Walking through a minibinder for a CBS domain protein

The surface that the binder covers is a compact patch on one face of the target, the CBS domain-containing protein from Candidatus Bathyarchaeota archaeon. A loop, a short strand and the exposed side of a helix meet there. The patch is mixed: two neighbouring aromatic side chains form a greasy centre, with serines, charged residues and open backbone around it. The binder is a 93-residue minibinder that lays two helices across this patch.

Target sequence: MHFLDLVGLVTVEVKNIAVKDIVKVQKNRSVASAKSLMSYFNLDALIVTDGDEPIGIITPGDIQRRVLDEKRDPHTVLVGEIFSEPLIWVRYNTTLTEVCEIMEAERINKIPIFGNLSNGPILLGLYVYEPPLEAVVEN
Starting binder sequence: MSKEELELKAEGRAIKRQTKSFKNRFKVLKKAIKKATKDGDKEQLDTDLEAKEQLLLQYEYHLEDIERWLERVEKFKKKNGSFDFNFKGIKLN

Co-folded model of the target and the binder:
């Protein structure tokens, strides 16, 4: 019996757990514009794109460490200068067990979820590991 | 209730939440675009318009996901006789 069998999560697919909405931002946009999008939608991350291609993720932590702590001006710093790569993602039907294993191995707490549709894979959402305190507050 | 029925209903509820999320995001972007236009903030306007374009494309893919889910629901109903679910809010409009 797997440890996750005891907590009832072994077979739960990631699409059935809290999937956060996502927004994309081009790598050539300013960090200030990215911050505005995060604020508009109350988002923990944006997917960074180069044209139509998702290439990475930018978070408030990236902005804090690589722009604000370094006393750089978010209006002049571009997303492409500071985002996190490579883009690590999972399919919508990946089990929570597999997602947690990947996130632990890659040391990430946010992972995009892709679906398969008739026209190829599309970005469906973002799974964010949330500490129990945040989960309690949101309830 | 069977595992299949529970999963279909959970997926339906997730679809409804996602549809509501699209509705809210279109509403927020409409306001943001209006504000950026009024303020003359070209960079922010361009950013917001790009977000709206991606949102429209994402909604088109969401409609395809809904269609596939509806097909599974119909197969379930054919084999099991009924599927007790409130479909209000599955799509915009």
């Amino acid at each position: 019996m797997h440890f996750l069998d005891l907590v009832g999560l072994v077979t739960v697919e990631v699409k059935n757990i809290a999937v956060k909405d996502i927004v994309k931002v081009q790598k050539n946009r300013s960090v200030a514009s990215a911050k505005s999008l995060m604020s508009y939608f109350n988002l923990d991350a944006l997917i960074v794109t180069d044209g139509d291609e998702p290439i990475g993720i930018i978070t408030p932590g990236d902005i804090q460490r690589r722009v604000l702590d370094e006393k750089r001006d978010p209006h002049t710093v571009l997303v492409g200068e500071i985002f996190s790569e490579p883009l690590i993602w999972v399919r919508y039907n990946t089990t929570l067990t597999e997602v947690c294993e990947i996130m632990e191995a890659e040391r990430i707490n946010k992972i995009p979820i892709f679906g398969n549709l008739s026209n190829g894979p599309i970005l469906l959402g973002l799974y964010v590991y949330e500490p129990p305190l945040e989960a309690v507050v949101e309830n | 209730m069977s595992k299949e029925e529970l999963e279909l209903k959970a997926e339906g509820r997730a679809i409804k939440r996602q549809t509501k999320s699209f509705k809210n995001r279109f509403k927020v972007l409409k306001k943001a675009i209006k504000k950026a236009t009024k303020d003359g903030d070209k960079e922010q306007l361009d950013t917001d318009l790009e977000a709206k374009e991606q949102l429209l494309l994402q909604y088109e893919y969401h409609l395809e996901d809904i269609e596939r889910w509806l097909e599974r629901v119909e197969k379930f109903k054919k084999k099991n006789g009924s599927f007790d679910f409130n479909f209000k809010g599955i799509k915009l409009n």

On the target, Tyr40 and Phe41 are the aromatic centre. Ser33, Ser36 and Leu37 share their helix, Arg29 and Ser30 lie in the loop before it, and Lys20, Asp21, Ile22, Val23 and Lys24 form the opposite edge. In the starting binder, helix 1 brings Val28, Leu29 and Ala32 to the aromatic pair, while helix 2 supplies mostly polar residues, including Glu43, Gln44, Glu50 and Gln54.

Both the structures and the binding outcomes below come from computation, not experiment, and any of them may be mistaken. Every mutation is in the binder. Each variant is compared with the working design, the best so far, and replaces it only if its predicted affinity is higher.

1. The variant combines p.Phe22Lys and p.Arg25Ser, both on helix 1. Phe22 has no steady target contact; Arg25 lies against target Asp21 and Phe41 and hydrogen-bonds to the backbone of Ile22. Predicted affinity is higher, and both mutations enter the working design. Lys22 now forms a salt bridge with target Asp21, and Ser25 touches Phe41. The binder shifts, bringing Ala51 to Phe41 and Gln58 to Asp21, while Tyr61 leaves Leu117. The new charge pairing probably helps, but the two mutations cannot be separated.

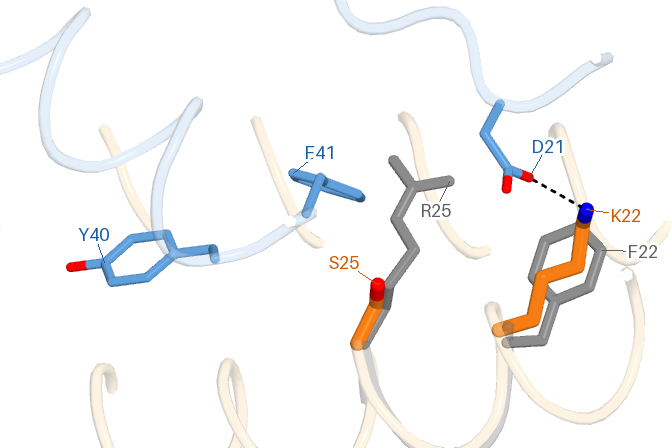
p.Phe22Lys and p.Arg25Ser near target Asp21, Tyr40 and Phe41, with the old side chains gray, the new ones orange and the target's residues blue. These views use one predicted model apiece and draw its polar contacts as dashes; some don't hold up in repeat predictions, and the text doesn't count them.

2. Next come p.Gln54His and p.Leu55Arg, adjacent on helix 2. Gln54 rests on target Val23 and Lys24 and hydrogen-bonds to the Lys24 backbone; Leu55 sits against Phe41. Predicted affinity is far lower, so the working design stands. The model no longer places the binder reliably, leaving no new contacts to interpret. A likely contributor is the charged arginine, poorly suited to a spot where leucine met an aromatic ring.

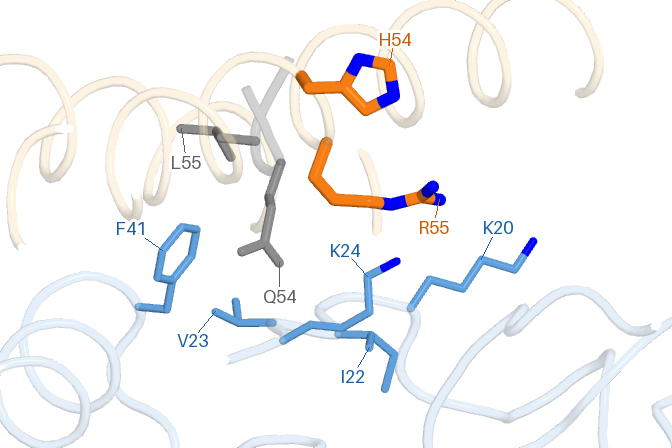
p.Gln54His and p.Leu55Arg, drawn with target Lys20, Ile22, Val23, Lys24 and Phe41.

3. In this variant, p.Ala32Leu enlarges a small helix 1 residue that lies against target Tyr40. The result is a lower predicted affinity, and alanine stays. Leu32 still touches Tyr40, but the binder shifts: Ser25 gains a hydrogen bond to Asp21, Gln44 meets Ser33, and Ala51 trades Phe41 for Val23, while Gln58 loses Asp21. The extra bulk probably fits poorly at this position.

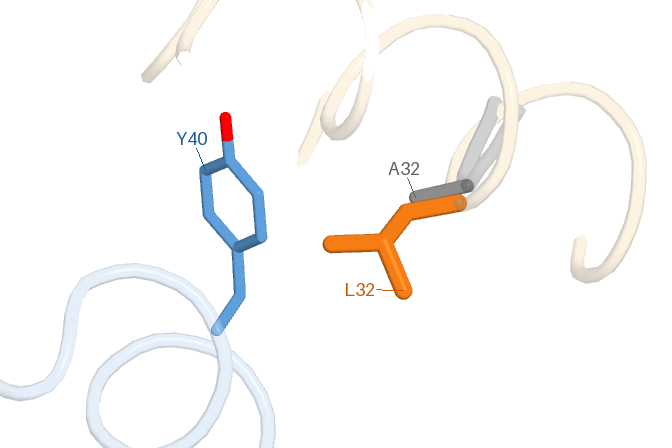
p.Ala32Leu beside target Tyr40.

4. Two small residues become aromatic: p.Val28Phe on helix 1 and p.Ala51Tyr on helix 2. Val28 contacts target Tyr40, and Ala51 contacts Phe41. Predicted affinity is far lower; neither mutation is kept. Phe28 moves to Phe41, and Tyr51 reaches Val23, Leu37 and Phe41. Ala32 also touches Phe41, Ser25 bonds to Asp21, and Gln58 bonds to the Leu123 backbone, but Leu55 loses Phe41 and Gln58 loses Asp21. More contact is not better here, perhaps because the added bulk forces the helices to shift. The pair leaves open which mutation matters more.

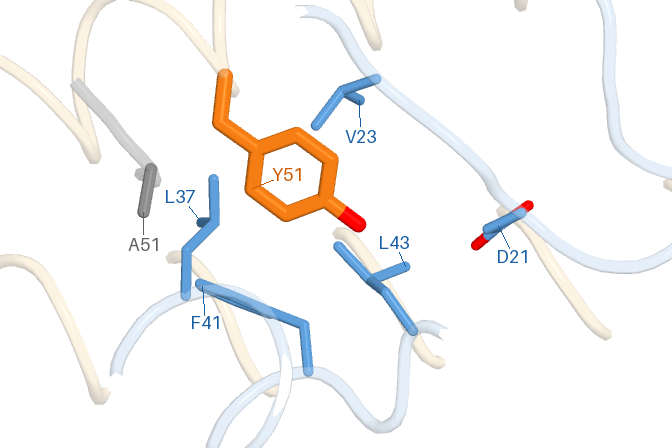
p.Ala51Tyr, drawn with target Asp21, Val23, Leu37, Phe41 and Leu43.

5. The single mutation p.Asp46Ser is on helix 2, where Asp46 only grazes target Arg29. With serine, predicted affinity is lower, and aspartate remains. Ser46 makes no steady contact, and the binder shifts so that Thr47 loses Leu37, Gln54 loses Val23 and Gln58 loses Asp21. Since Asp46 itself did little, these loosened neighbours are the likelier reason.

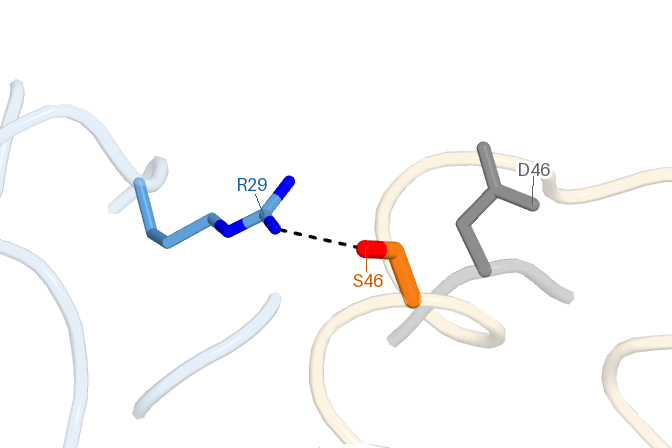
p.Asp46Ser near target Arg29.

6. Here p.Gln54His is tested alone. Gln54 still lies along target Val23 and Lys24, with its hydrogen bond to the Lys24 backbone. The prediction is again unfavourable: affinity is lower, though not by the large margin seen when p.Leu55Arg came with it. His54 touches Val23 and Phe41 but no longer makes the backbone hydrogen bond, a plausible reason for the loss. The working design keeps glutamine.

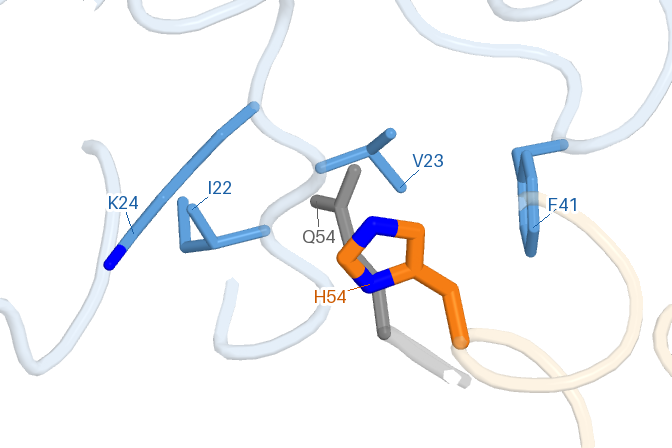
p.Gln54His with target Ile22, Val23, Lys24 and Phe41.

7. On helix 2, p.Thr47Ile replaces a residue that hydrogen-bonds to target Ser33 and lies against Ser33 and Leu37. Predicted affinity is essentially unchanged, so threonine is retained. Ile47 touches Ser33 alone. Its larger nonpolar side chain may offset the lost hydrogen bond.

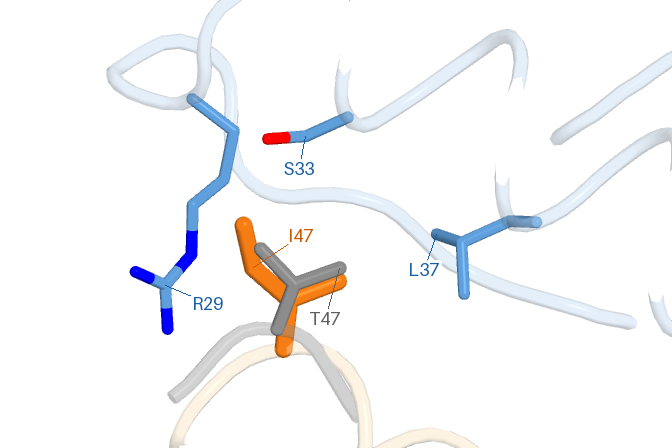
p.Thr47Ile, drawn with target Arg29, Ser33 and Leu37.

8. This variant pairs p.Gln44Val with p.Gln54Trp on helix 2. Gln44 hydrogen-bonds to target Ser36 and Tyr40; Gln54 contacts Val23 and Lys24 and bonds to the Lys24 backbone. Predicted affinity is far lower, and both glutamines stay. No dependable placement emerges, so the new contacts are unknown. Valine's side chain cannot hydrogen-bond and tryptophan is much bulkier; either change could contribute.

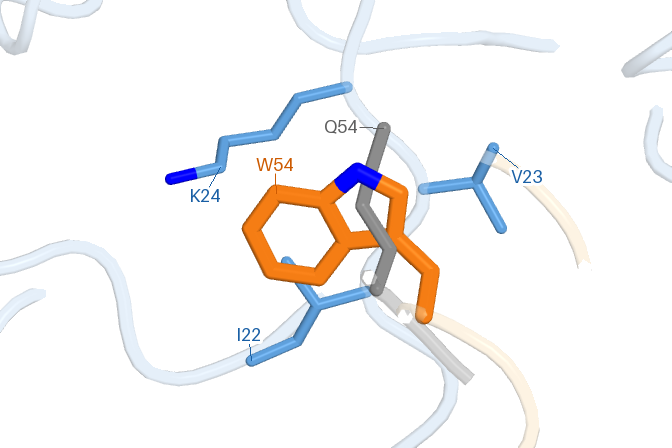
p.Gln54Trp near target Ile22, Val23 and Lys24.

9. Position 32 returns with p.Ala32Asn, again where alanine rests against target Tyr40. Predicted affinity is lower, and the working design does not change. Asn32 keeps that contact and adds a hydrogen bond to Tyr40. The bond evidently does not compensate; as with leucine, the larger side chain may be the problem.

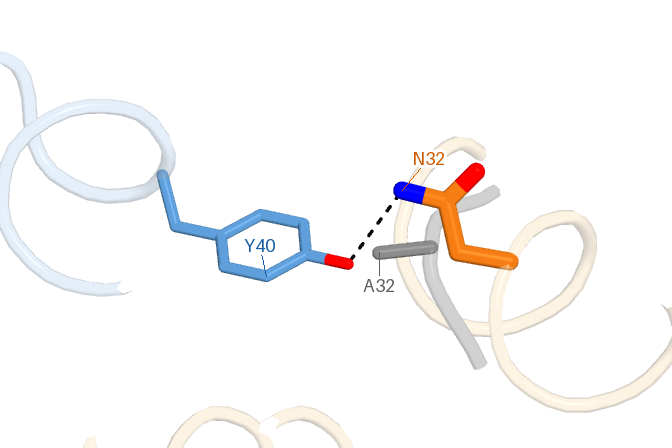
p.Ala32Asn beside target Tyr40.

10. Now p.Thr47Met and p.Gln54Asp come together on helix 2. Thr47 bonds to target Ser33 and touches Ser33 and Leu37, while Gln54 covers Val23 and Lys24 and bonds to the Lys24 backbone. For this pair, predicted affinity is lower; neither is carried forward. Yet Met47 reaches Arg29, Ser33 and Leu37, and Asp54 keeps the old contacts and adds a salt bridge with Lys24. As the binder shifts, its Glu11 meets target Asn16, Ala14 meets Ile17, and Ser25 bonds to Asp21; only Gln58's contact with Asp21 disappears. The contacts do not explain the result.

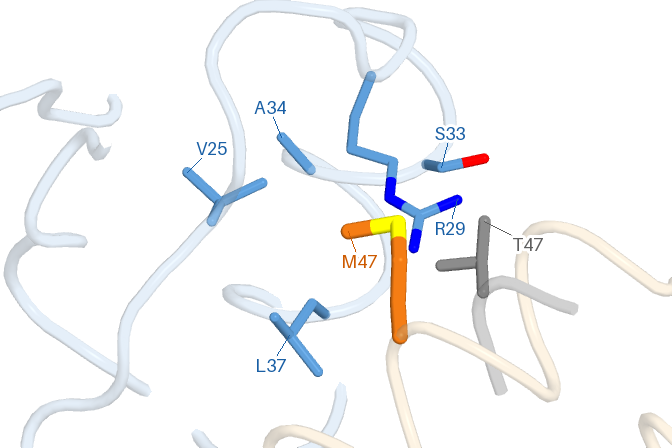
p.Thr47Met with target Val25, Arg29, Ser33, Ala34 and Leu37.

11. The next variant joins p.Asp46Ser to p.Gln58Leu, both on helix 2. Asp46 grazes target Arg29; Gln58 touches Asp21 and hydrogen-bonds to the Ile22 backbone. Predicted affinity is higher, and both mutations join the working design. Ser46 now hydrogen-bonds to Arg29, and Leu58 keeps the Asp21 contact without the backbone bond. Because p.Asp46Ser alone lowered the prediction, the gain depends on p.Gln58Leu, at least in this combination. Leucine may simply be less costly to bury than glutamine.

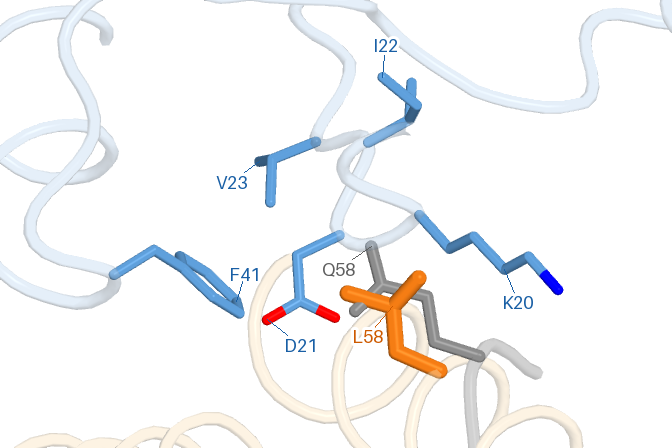
p.Gln58Leu near target Lys20, Asp21, Ile22, Val23 and Phe41.

12. With p.Glu50Asn, a helix 2 glutamate that forms a salt bridge with target Arg29 becomes neutral. Predicted affinity is higher, making this the working design. Asn50 only skims Lys24, Arg29 and Leu37, and Gln54 loses its contact with the Lys24 side chain. The contacts do not account for the gain; one possibility is that neutral asparagine gives up surrounding water more cheaply than charged glutamate.

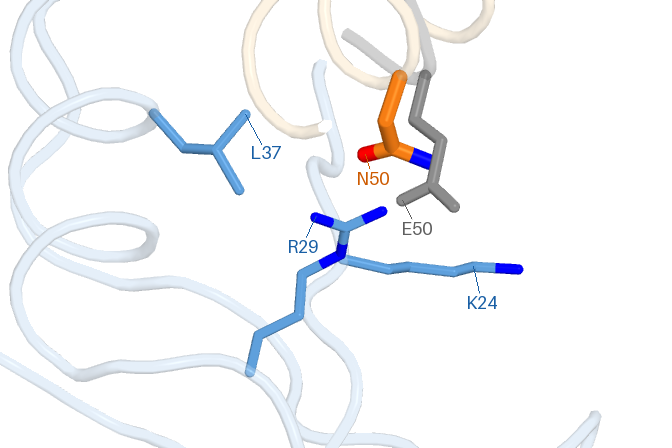
p.Glu50Asn, drawn with target Lys24, Arg29 and Leu37.

13. Near the end of helix 2, p.Asp65Val removes a residue that forms a salt bridge with target Lys20. Predicted affinity stays about level, so aspartate is kept. Val65 has no steady contact, and Gln54 exchanges Val23 for Lys24. The salt bridge therefore seems to add little in this model.

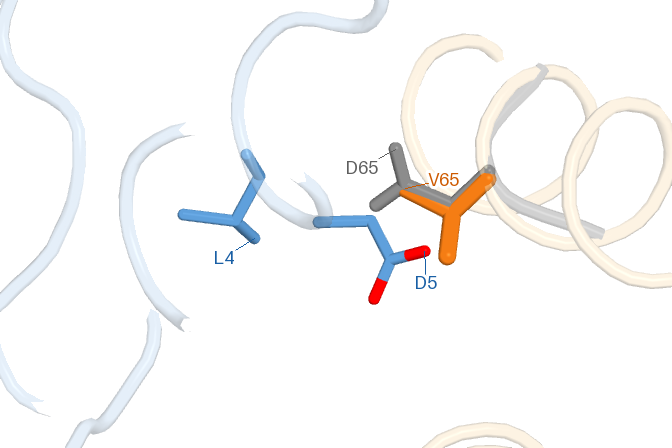
p.Asp65Val, drawn with target Leu4 and Asp5.

14. Neighbours on helix 2 change in p.Thr47Phe and p.Asp48Ala. Thr47 touches and hydrogen-bonds to target Ser33; Asp48 does the same with Tyr40. Predicted affinity is far lower, and the working design stands. The binder's position cannot be modelled with confidence. Alanine's side chain cannot replace the hydrogen bond to Tyr40, and phenylalanine is much larger than threonine, so either may contribute.

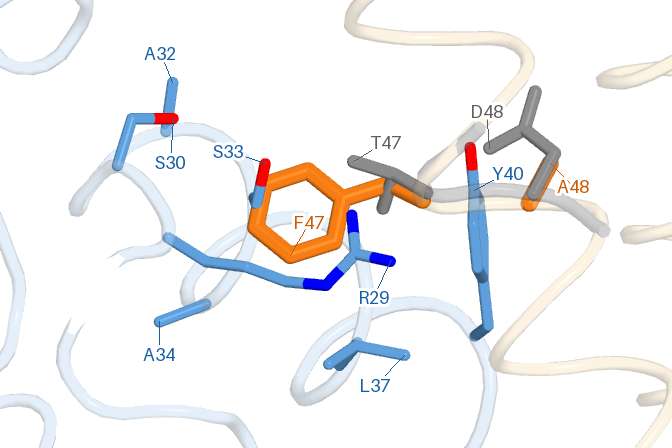
p.Thr47Phe and p.Asp48Ala with target Arg29, Ser30, Ala32, Ser33, Ala34, Leu37 and Tyr40.

15. Another helix 2 pair is p.Asp48Arg with p.Ala51Asn. Asp48 touches and hydrogen-bonds to target Tyr40, and Ala51 nestles against Tyr40 and Phe41. Once more predicted affinity is far lower, and neither mutation is adopted. The complex again lacks a trustworthy arrangement. Arginine reverses the charge and adds bulk, while asparagine brings polarity to an aromatic site; their effects cannot be divided.

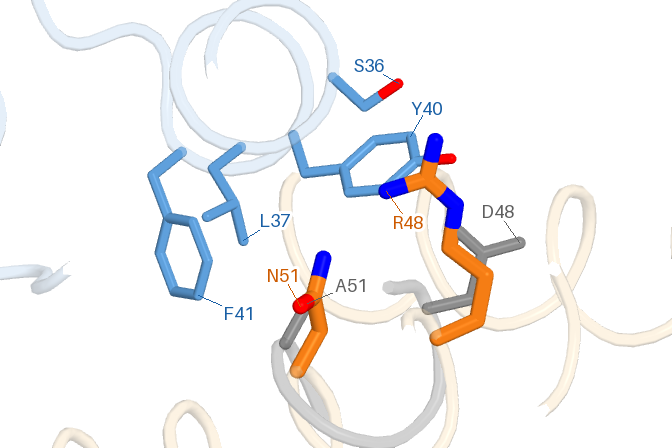
p.Asp48Arg and p.Ala51Asn near target Ser36, Leu37, Tyr40 and Phe41.

16. This variant carries p.Thr47Ala and p.Gln54Tyr on helix 2. Thr47 touches and bonds to target Ser33; Gln54 lies on Val23 and bonds to the Lys24 backbone. Predicted affinity is far lower, so both original residues remain. No reliable placement is available. Isoleucine at 47 also lost the Ser33 bond without harm, so the bulky tyrosine at 54 is a reasonable suspect, though not an isolated one.

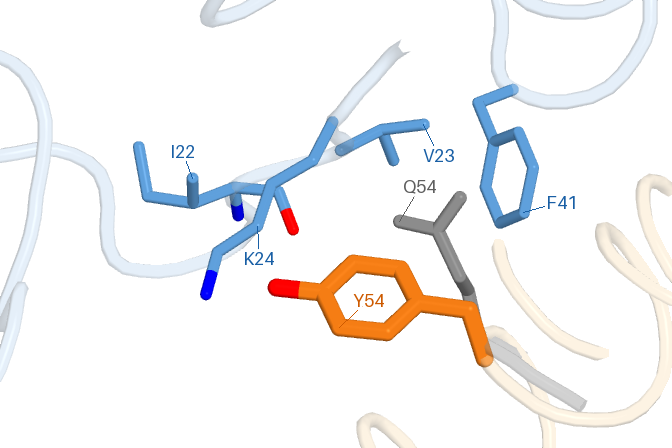
p.Gln54Tyr, drawn with target Ile22, Val23, Lys24 and Phe41.

The best design overall is the variant from paragraph 12, carrying p.Phe22Lys, p.Arg25Ser, p.Asp46Ser, p.Glu50Asn and p.Gln58Leu. Its predicted affinity is far higher than that of the starting binder.

Final binder sequence: MSKEELELKAEGRAIKRQTKSKKNSFKVLKKAIKKATKDGDKEQLSTDLNAKEQLLLLYEYHLEDIERWLERVEKFKKKNGSFDFNFKGIKLN

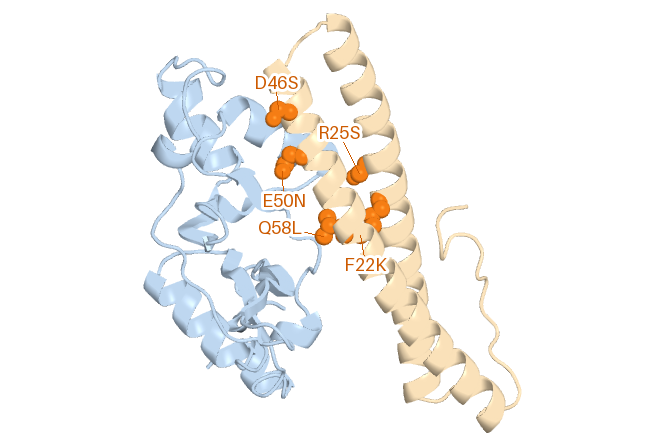
The whole final complex, with the target pale blue, the binder pale orange and the side chains that differ from the start shown as orange spheres.

What this target wants from a binder

The predictions favor a close, mostly nonpolar fit around target Tyr40 and Phe41. Binder Val28, Leu29, Ala32, Ala51, Leu55 and Leu58 supply it. Position 32 should stay small: leucine and asparagine both lower predicted affinity. Small residues also look safest at 28 and 51, and a nonpolar one at 55, though those positions were tested only in pairs.

Around that centre, matched polar groups are favored. Gln54 should keep its reach to the Lys24 backbone; histidine alone is worse, and aspartate, tryptophan and tyrosine all appear in losing pairs. Asp48 and Gln44 hydrogen-bond to Tyr40, and Gln44 also to Ser36; both look worth keeping, with the same caution about pairs. Position 47, facing Ser33, accepts threonine or isoleucine.

Charge needs more care. Lys22 opposite Asp21 belongs to a favorable pair, but the salt bridges from Glu50 to Arg29 and from Asp65 to Lys20 prove dispensable in the model. Serine at 46 is favored only alongside leucine at 58. Above all, avoid extra bulk at the tight helix positions, and do not assume that an added contact means stronger predicted binding.